A tyrosine flanked by two methionines is the most distinctive feature of this site on archaeal translation initiation factor eIF-5A. The surface is built mostly from strands, with acidic residues in the adjoining loops, and a 93-residue minibinder was modelled against it.

Target sequence: MPTQMEASDASEGTYLMIDGEPCEVRSISMSSPGKHGSAKAKIKARGVFDDKDRHITKPGDTMMMSPDVDKKIGQVVSRDGNIAQVMDMDTYETDEMELPDDLTAGEGDEIEYWVIDDRKLVKGLNK

Starting binder sequence: MVEELVRRIGGRVDEEVLNDEERFFEIVEEAARELGAEFTVKKVVIHPRKRLLFAVVARPAENPGEEEVLFLSMKLVGDDLVLLSLLRKIRPR

A model of the two together, with the target as the first chain:
């Protein structure tokens, strides 16, 4: 279940939704713009799926959404080109996903994949 | 024991089973029952064109409340069912 957090509570390695994309926080710094302003959170993040760097500045008390990251292990049960049917090794439910071009996983192989914002990120062979 | 399970499954698998997952599930159950009903069948998957058959079976683990889950990846090569890989995991029941 996605959660809310203040921008000031983000930290390196957490995940935030930025402009509809799940992003990994790379760094955060806080500034105080003098006696007239509130502290600002300057967040550097990288999109998990699009690999785009993002630099945003928000008031520290801005509420932001953090997607759940569900790290899964699955067995490849079929592969045609880069499209694979993968069985979740905890639930035994199968799902379709695209494997990276350079991943040599074949039928029977165990892979790690993450589910973030209902999207799948294939991490590679497990082990 | 897993080798004997695979052998018993293979004795019942033919070309027609490749297109009948429901029958394959029954075959795995029958084979498990012949070994003393220790295994519970959780899931089967068949890829007919590649002649691949997958079975997920569980048996009681040494610790109460846990089970050992076996992921069997098999291929029908001619008339023989060949085990390609075996993955094992211990998990709570």
């Amino acid at each position: 279940m996605p959660t809310q957090m203040e921008a000031s509570d983000a930290s390196e390695g957490t995940y935030l939704m930025i402009d509809g994309e799940p992003c990994e926080v790379r760094s955060i710094s806080m500034s105080s713009p003098g006696k007239h302003g509130s502290a600002k959170a300057k967040i550097k993040a990288r999109g998990v799926f699009d690999d785009k760097d993002r630099h945003i500045t928000k008031p520290g008390d801005t509420m932001m959404m953090s997607p759940d990251v569900d790290k899964k292990i699955g067995q490849v049960v079929s592969r045609d080109g880069n499209i694979a049917q993968v069985m979740d090794m905890d639930t035994y439910e199968t799902d379709e996903m695209e494997l990276p071009d350079d991943l040599t996983a074949g039928e029977g192989d165990e892979i790690e994949y993450w589910v973030i914002d209902d999207r799948k990120l294939v991490k590679g062979l497990n082990k | 024991m897993v080798e004997e399970l695979v052998r018993r499954i293979g004795g019942r698998v033919d070309e027609e089973v490749l297109n009948d997952e429901e029958r394959f599930f029954e075959i795995v159950e029958e084979a498990a029952r012949e070994l003393g009903a220790e295994f519970t069948v959780k899931k089967v998957v068949i890829h007919p064109r590649k002649r691949l058959l997958f079975a997920v079976v569980a048996r009681p683990a040494e610790n109460p409340g846990e089970e050992e889950v076996l992921f069997l990846s098999m291929k029908l090569v001619g008339d023989d069912l060949v085990l390609l890989s075996l993955l094992r995991k211990i998990r709570p029941r």

None of these binders was made or assayed, so every structure and outcome is a prediction.

The starting binder presented four strands to the target. Its K42, K43, V56, V69 and F71 gathered around the target's Y92, with V56 and F71 also reaching M87, while its V45 and F54 lay against the target's V77. Salt bridges joined binder K50 to target E107 and binder K89 to target E110. Each step changed the current lead, initially this starting design, and was compared with it.

The first step changed K to T at position 89, on the binder's fourth strand, where the lysine rested on the target's M89 and paired with E110. The variant ranked lower and was dropped. It could not be placed reliably on the target, so its contacts were unknown. Threonine was probably too short to cover the methionine and reach the glutamate.

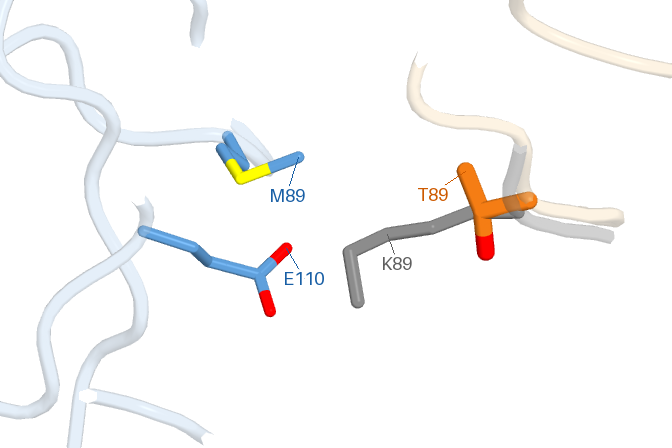
K to T at binder position 89, with the old side chain in gray, the new one in orange and the target's M89 and E110 in blue. Throughout, dashed lines are the polar contacts of just the one model drawn; a bond that most other predictions lack is treated as absent in the text.

Next came K to I at position 50 together with F to I at position 54. The loop lysine had hydrogen-bonded to the backbone of target R79 and paired with E107, and the second-strand phenylalanine had covered target Q75 and V77. This combination was predicted to be damaging. No dependable pose emerged, and the cost could have come from losing the polar anchor, the flat ring or both.

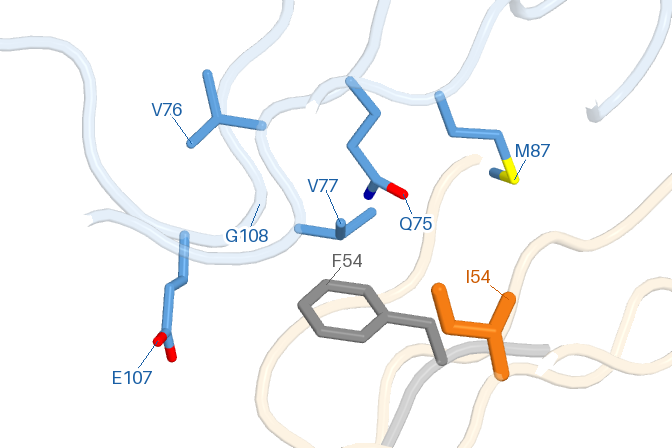
F to I at binder position 54, near the target's Q75, V77 and M87.

On the fourth strand, binder R91 leaned on the target's D90 and hydrogen-bonded to its backbone. Changing R to L at position 91 gave a design that ranked lower. Its placement was uncertain, leaving no contacts to explain the result. A leucine side chain cannot make that hydrogen bond, although this step could not separate the missing bond from the effect of a branched shape.

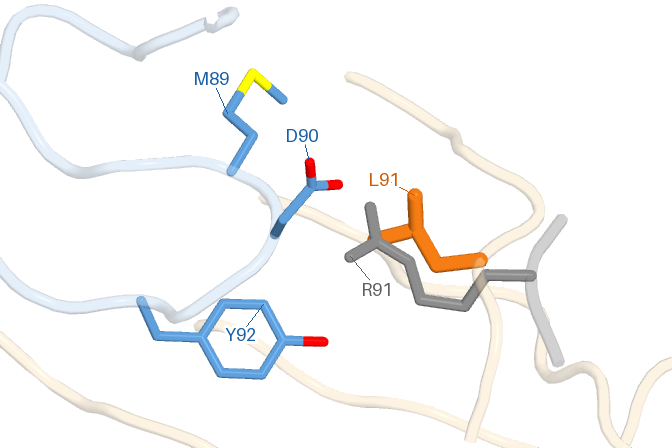
R to L at binder position 91, beside target M89, D90 and Y92.

The following step changed K to M at position 42, a first-strand residue touching the target's Y92. It was predicted to be tolerated, with no real gain, so the starting design remained the current lead. Methionine still touched Y92, while elsewhere binder K89 gained a salt bridge to target D90 and binder R91 lost its hydrogen bond there. The tyrosine contact seemed to depend on the lysine's hydrocarbon stem more than its charge.

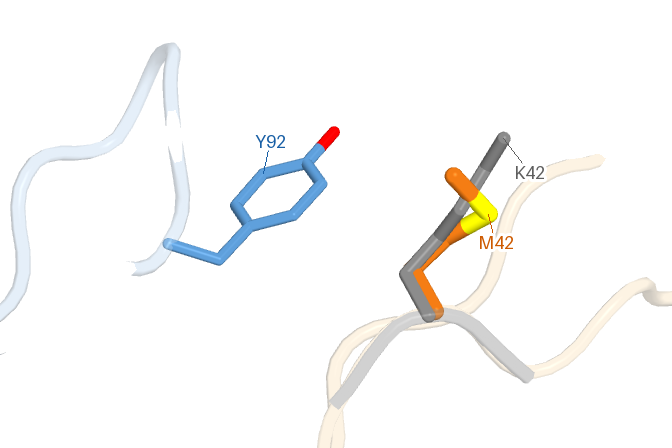
K to M at binder position 42, with the target's Y92.

Farther along that strand, H to Y at position 47 replaced a ring that lay against the target's S78. The ranking hardly moved, and the change was not kept. Tyrosine spread across target V77, S78 and Q85, but binder V45 lost touch with V77 and binder S73 lost its hydrogen bond to target Q75. Gains and losses around the interface may simply have cancelled.

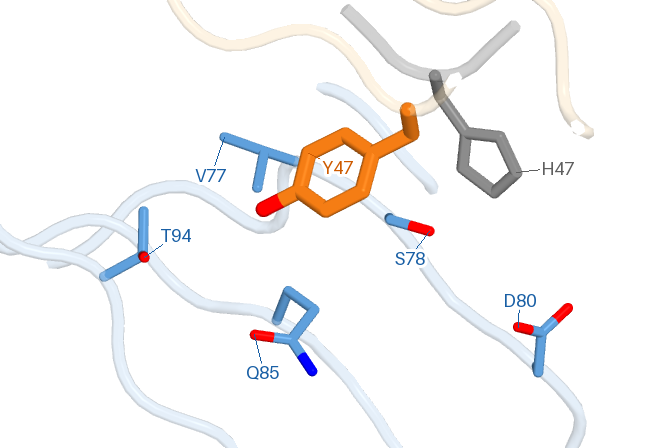
H to Y at binder position 47, among target V77, S78 and Q85.

The lysine touching target M89 and bridging to E110 was then changed again, K to H at position 89. This design ranked higher and became the current lead. Histidine kept the methionine contact and met E110 with a hydrogen bond in place of the salt bridge. Taken with the threonine result, this suggested that the position needed enough reach to combine packing with a polar contact, and that a full positive charge was optional.

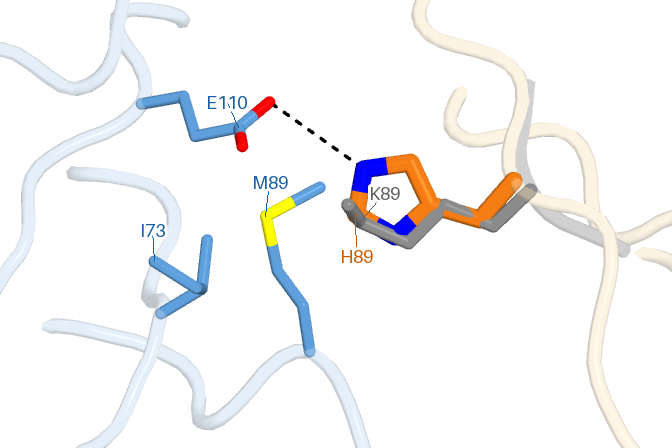
K to H at binder position 89, with target I73, M89 and E110.

With H89 in place, the next step changed K to M at position 43, another first-strand neighbour of the target's Y92. The variant ranked far lower and had no trustworthy pose. The same substitution had been tolerated one residue away, but adjacent side chains on a strand point in opposite directions and can have quite different jobs. The Y92 contact alone did not explain so large a drop.

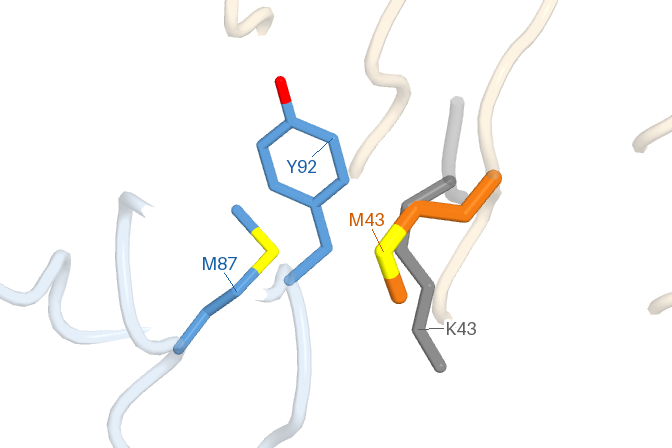
K to M at binder position 43, near target M87 and Y92.

Binder V56, on the second strand, nestled against the target's M87 and Y92. Changing V to S at position 56 was predicted to be severely damaging, and the complex could no longer be modelled with confidence. Serine probably removed useful nonpolar surface and put a hydroxyl where shedding water would be costly. It also favors strands less than valine does.

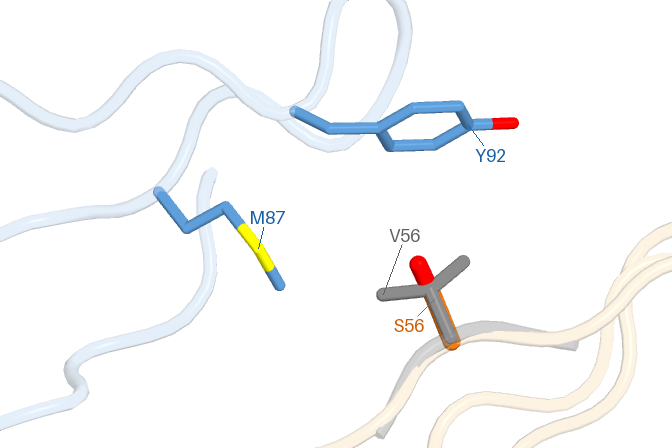
V to S at binder position 56, laid onto the earlier design's pose beside target M87 and Y92.

On the third strand, S to T at position 73 altered a residue hydrogen-bonded to the target's Q75. The change was predicted to be advantageous and joined H89 in the current lead. Threonine preserved the bond and added a contact with target G108. Its extra methyl group likely used the room beside the glycine, and its preference for strands may have helped too.

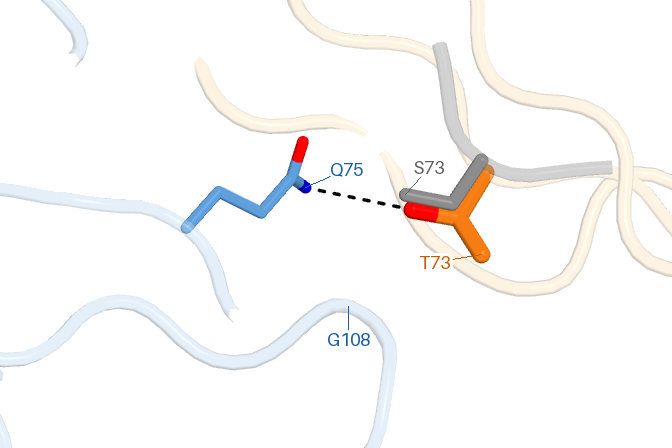
S to T at binder position 73, with target Q75 and G108.

Two first-strand changes followed, V to I at position 45 and H to N at position 47. In the current lead, the valine touched target V77, and the histidine touched and hydrogen-bonded to target S78. The pair ranked higher, and both were carried forward. Isoleucine reached M87 as well as V77, while asparagine bonded to the backbone of V77. Fuller nonpolar packing and a bond to a well-fixed backbone group were both plausible benefits, but neither change was tried alone.

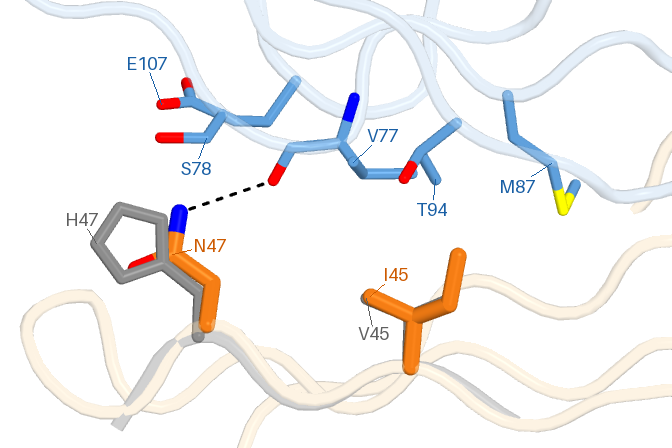
V to I at binder position 45 and H to N at position 47, with target V77, S78 and M87.

The next step changed F to V at position 54, where the ring lay across the target's Q75 and V77. The result ranked lower. Valine only grazed Q75, V77 and M87, and binder N47 moved its hydrogen bond from the V77 backbone to target S78. Although hydrophobic and well suited to a strand, valine appeared too small to span the gap.

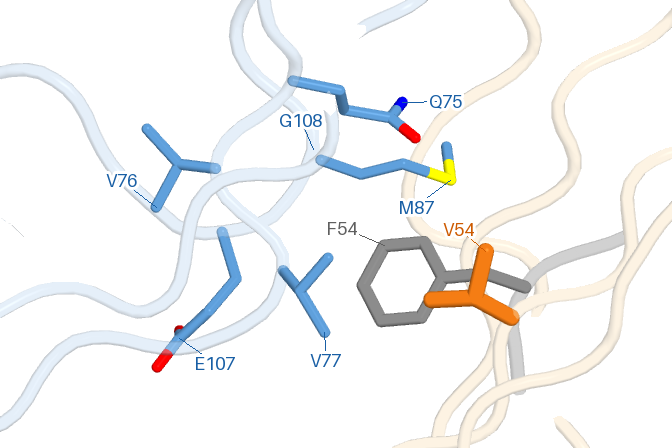
F to V at binder position 54, facing target Q75, V77 and M87.

K to F at position 42 was then combined with F to S at position 54, altering one contact with target Y92 and another with Q75 and V77. Together they were predicted to be damaging. The new phenylalanine still met Y92, but serine scarcely reached V77, and binder N47 again shifted to target S78. Lost packing at position 54 was the likelier cause, given the valine result, though position 42 could have contributed.

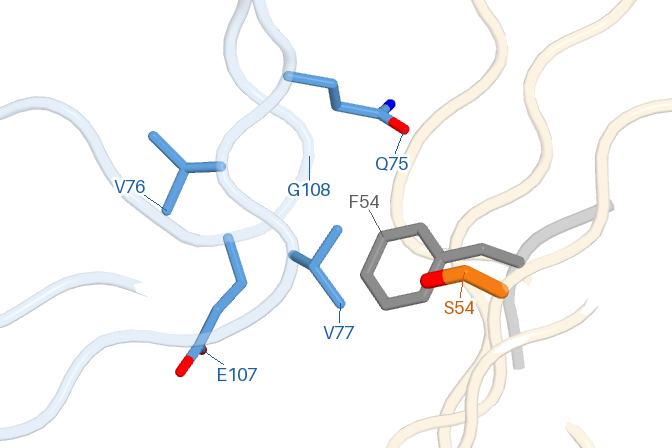
F to S at binder position 54, with target Q75, V77 and E107.

Another pairing made I to V at position 45 and F to H at position 54. The isoleucine had touched target V77 and M87, and the phenylalanine Q75 and V77. This variant ranked lower than the current lead. Both new residues contacted only V77, with histidine bonding to its backbone while binder N47 lost its own bond there. The new hydrogen bond apparently did not make up for the narrower packing, but the two changes could not be separated.

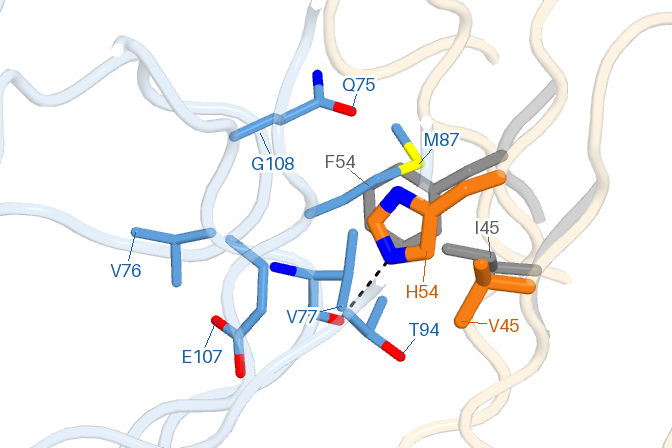
I to V at binder position 45 and F to H at position 54, near target Q75, V77 and M87.

F to L at position 54 exchanged the ring over target Q75 and V77 for a large aliphatic side chain. A lower ranking followed. Leucine held on to V77 but missed Q75, and binder N47 traded its backbone bond for one to target S78. Hydrophobicity alone seemed insufficient here, probably because covering both target residues took the breadth of a phenyl ring.

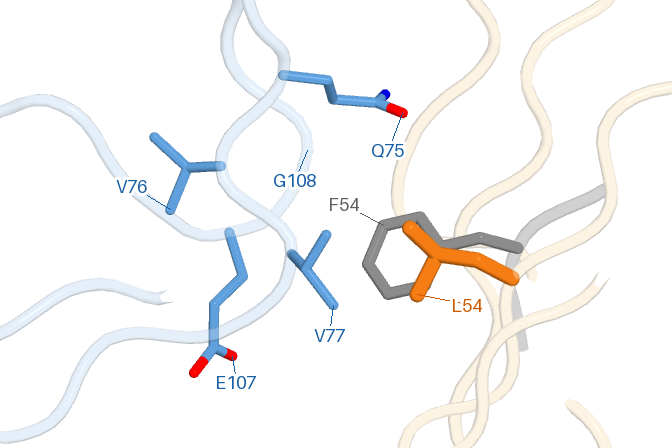
F to L at binder position 54, beside target Q75 and V77.

Nearby on the second strand, binder L52 rested against the target's E107. With L to E at position 52, the design ranked far lower. There was no reliable pose to inspect, but charge repulsion was a reasonable explanation. The change would have set one carboxylate beside another, removed the leucine's packing and perhaps competed with E107 for the binder's K50.

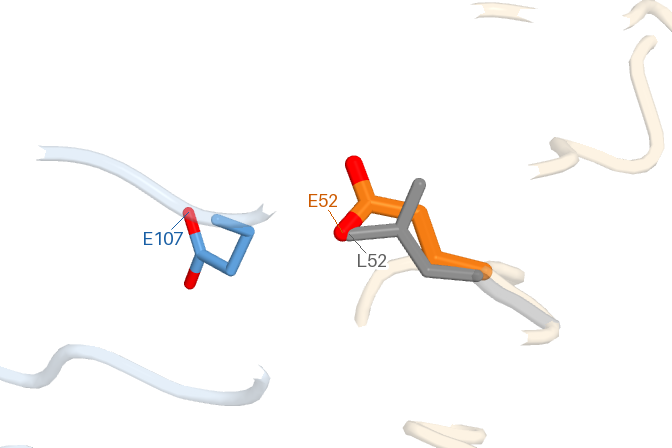
L to E at binder position 52, overlaid on the earlier design's pose next to target E107.

Back on the first strand, K to V at position 43 came with I to W at position 45. The lysine had touched target Y92, and the isoleucine V77 and M87. The double change was predicted to be damaging. Valine kept the Y92 contact, but tryptophan met only V77, while binder F54 lost target Q75 and binder N47 lost its backbone bond. The bulky indole may have disturbed its neighbours, although position 43 had already been sensitive by itself.

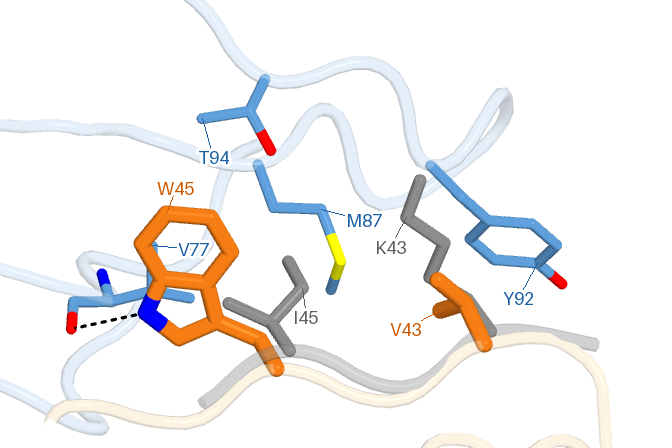
K to V at binder position 43 and I to W at position 45, with target V77, M87 and Y92.

The next step made F to V at position 54 and F to S at position 71. The former ring covered target Q75 and V77, and the latter, on the third strand, lay against M87, M89 and Y92. The design ranked far lower. Serine found a hydrogen bond to Q75 but kept none of the ring's packing, valine made only glancing contact, and binder L87 and H89 both came off target M89. Since the valine alone had cost less, losing F71 probably deepened the fall.

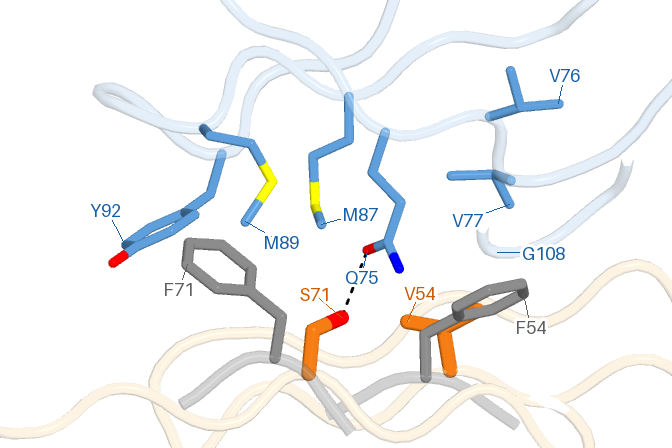
F to V at binder position 54 and F to S at position 71, with target Q75, V77, M87, M89 and Y92.

V to F at position 56 was paired with R to S at position 91. The valine sat against target M87 and Y92, and in the current lead the arginine touched D90 and hydrogen-bonded to both its backbone and Y92. These changes were predicted to be severely damaging, and no convincing pose was found. A phenyl ring may have overfilled a space suited to valine, though the loss of the arginine could also have mattered.

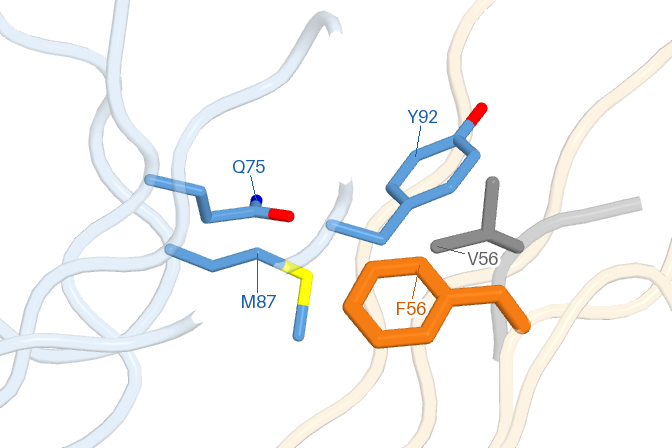
V to F at binder position 56, among target Q75, M87 and Y92.

R to M at position 91 replaced that same arginine, with its bonds to target D90 and Y92. The variant ranked about level with the current lead and was not adopted. Methionine settled against the target's M89, which binder H89 ceased to touch. The arginine's hydrogen bonds therefore appeared replaceable. A flexible, unbranched chain may have found packing that leucine could not, though leucine had been tried in an earlier design.

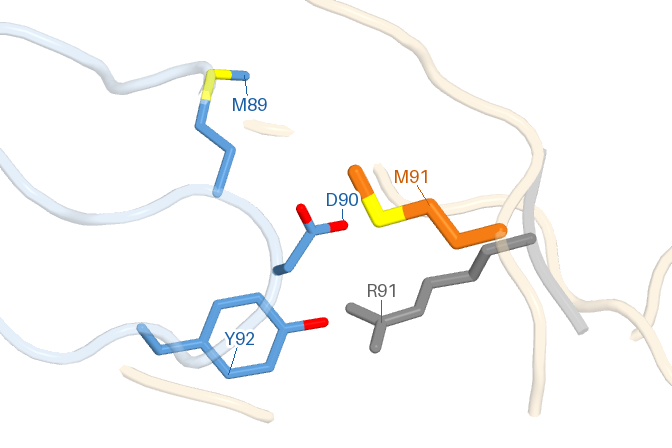
R to M at binder position 91, with target M89, D90 and Y92.

The best design overall carried V to I at position 45, H to N at position 47, S to T at position 73 and K to H at position 89. It ranked far higher than the start, and its interface was predicted with confidence. In that model, H89 still touched target M89 and T73 still bonded to target Q75, but their respective contacts with E110 and G108 were absent, so explanations resting on those remained tentative.

Final binder sequence: MVEELVRRIGGRVDEEVLNDEERFFEIVEEAARELGAEFTVKKVIINPRKRLLFAVVARPAENPGEEEVLFLTMKLVGDDLVLLSLLRHIRPR

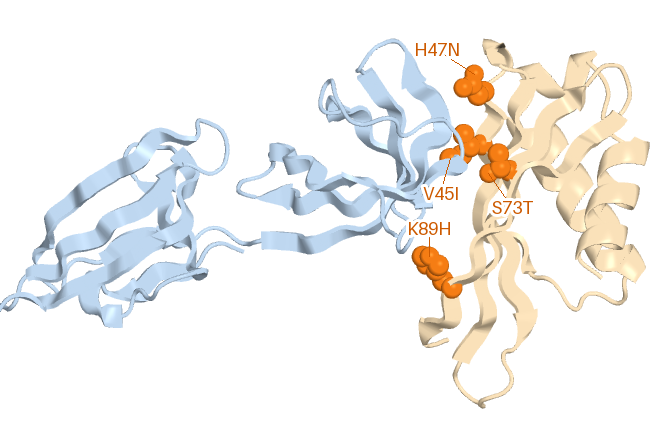
The whole final complex, with the target in pale blue, the binder in pale orange and the side chains that differ from the start as orange spheres.

The predictions favored a binder that covered the target's V77, M87, M89 and Y92 with closely fitted nonpolar side chains. On the binder, that meant phenylalanine at position 54 to span target Q75 and V77, probably another at 71 for the methionines and tyrosine, and a compact valine at 56. Around these, they favored isoleucine at 45 together with asparagine at 47, threonine at 73 to bond with target Q75, and histidine at 89 against target M89. They also supported keeping binder K43 beside the tyrosine, and L52 and, less certainly, K50 beside target E107, while positions 42 and 91 each tolerated methionine. The changes to avoid were smaller or more polar residues over the nonpolar patch, an acid facing E107, methionine at 43, threonine at 89, leucine at 91 and, on the evidence of paired changes only, large aromatics at 45 or 56.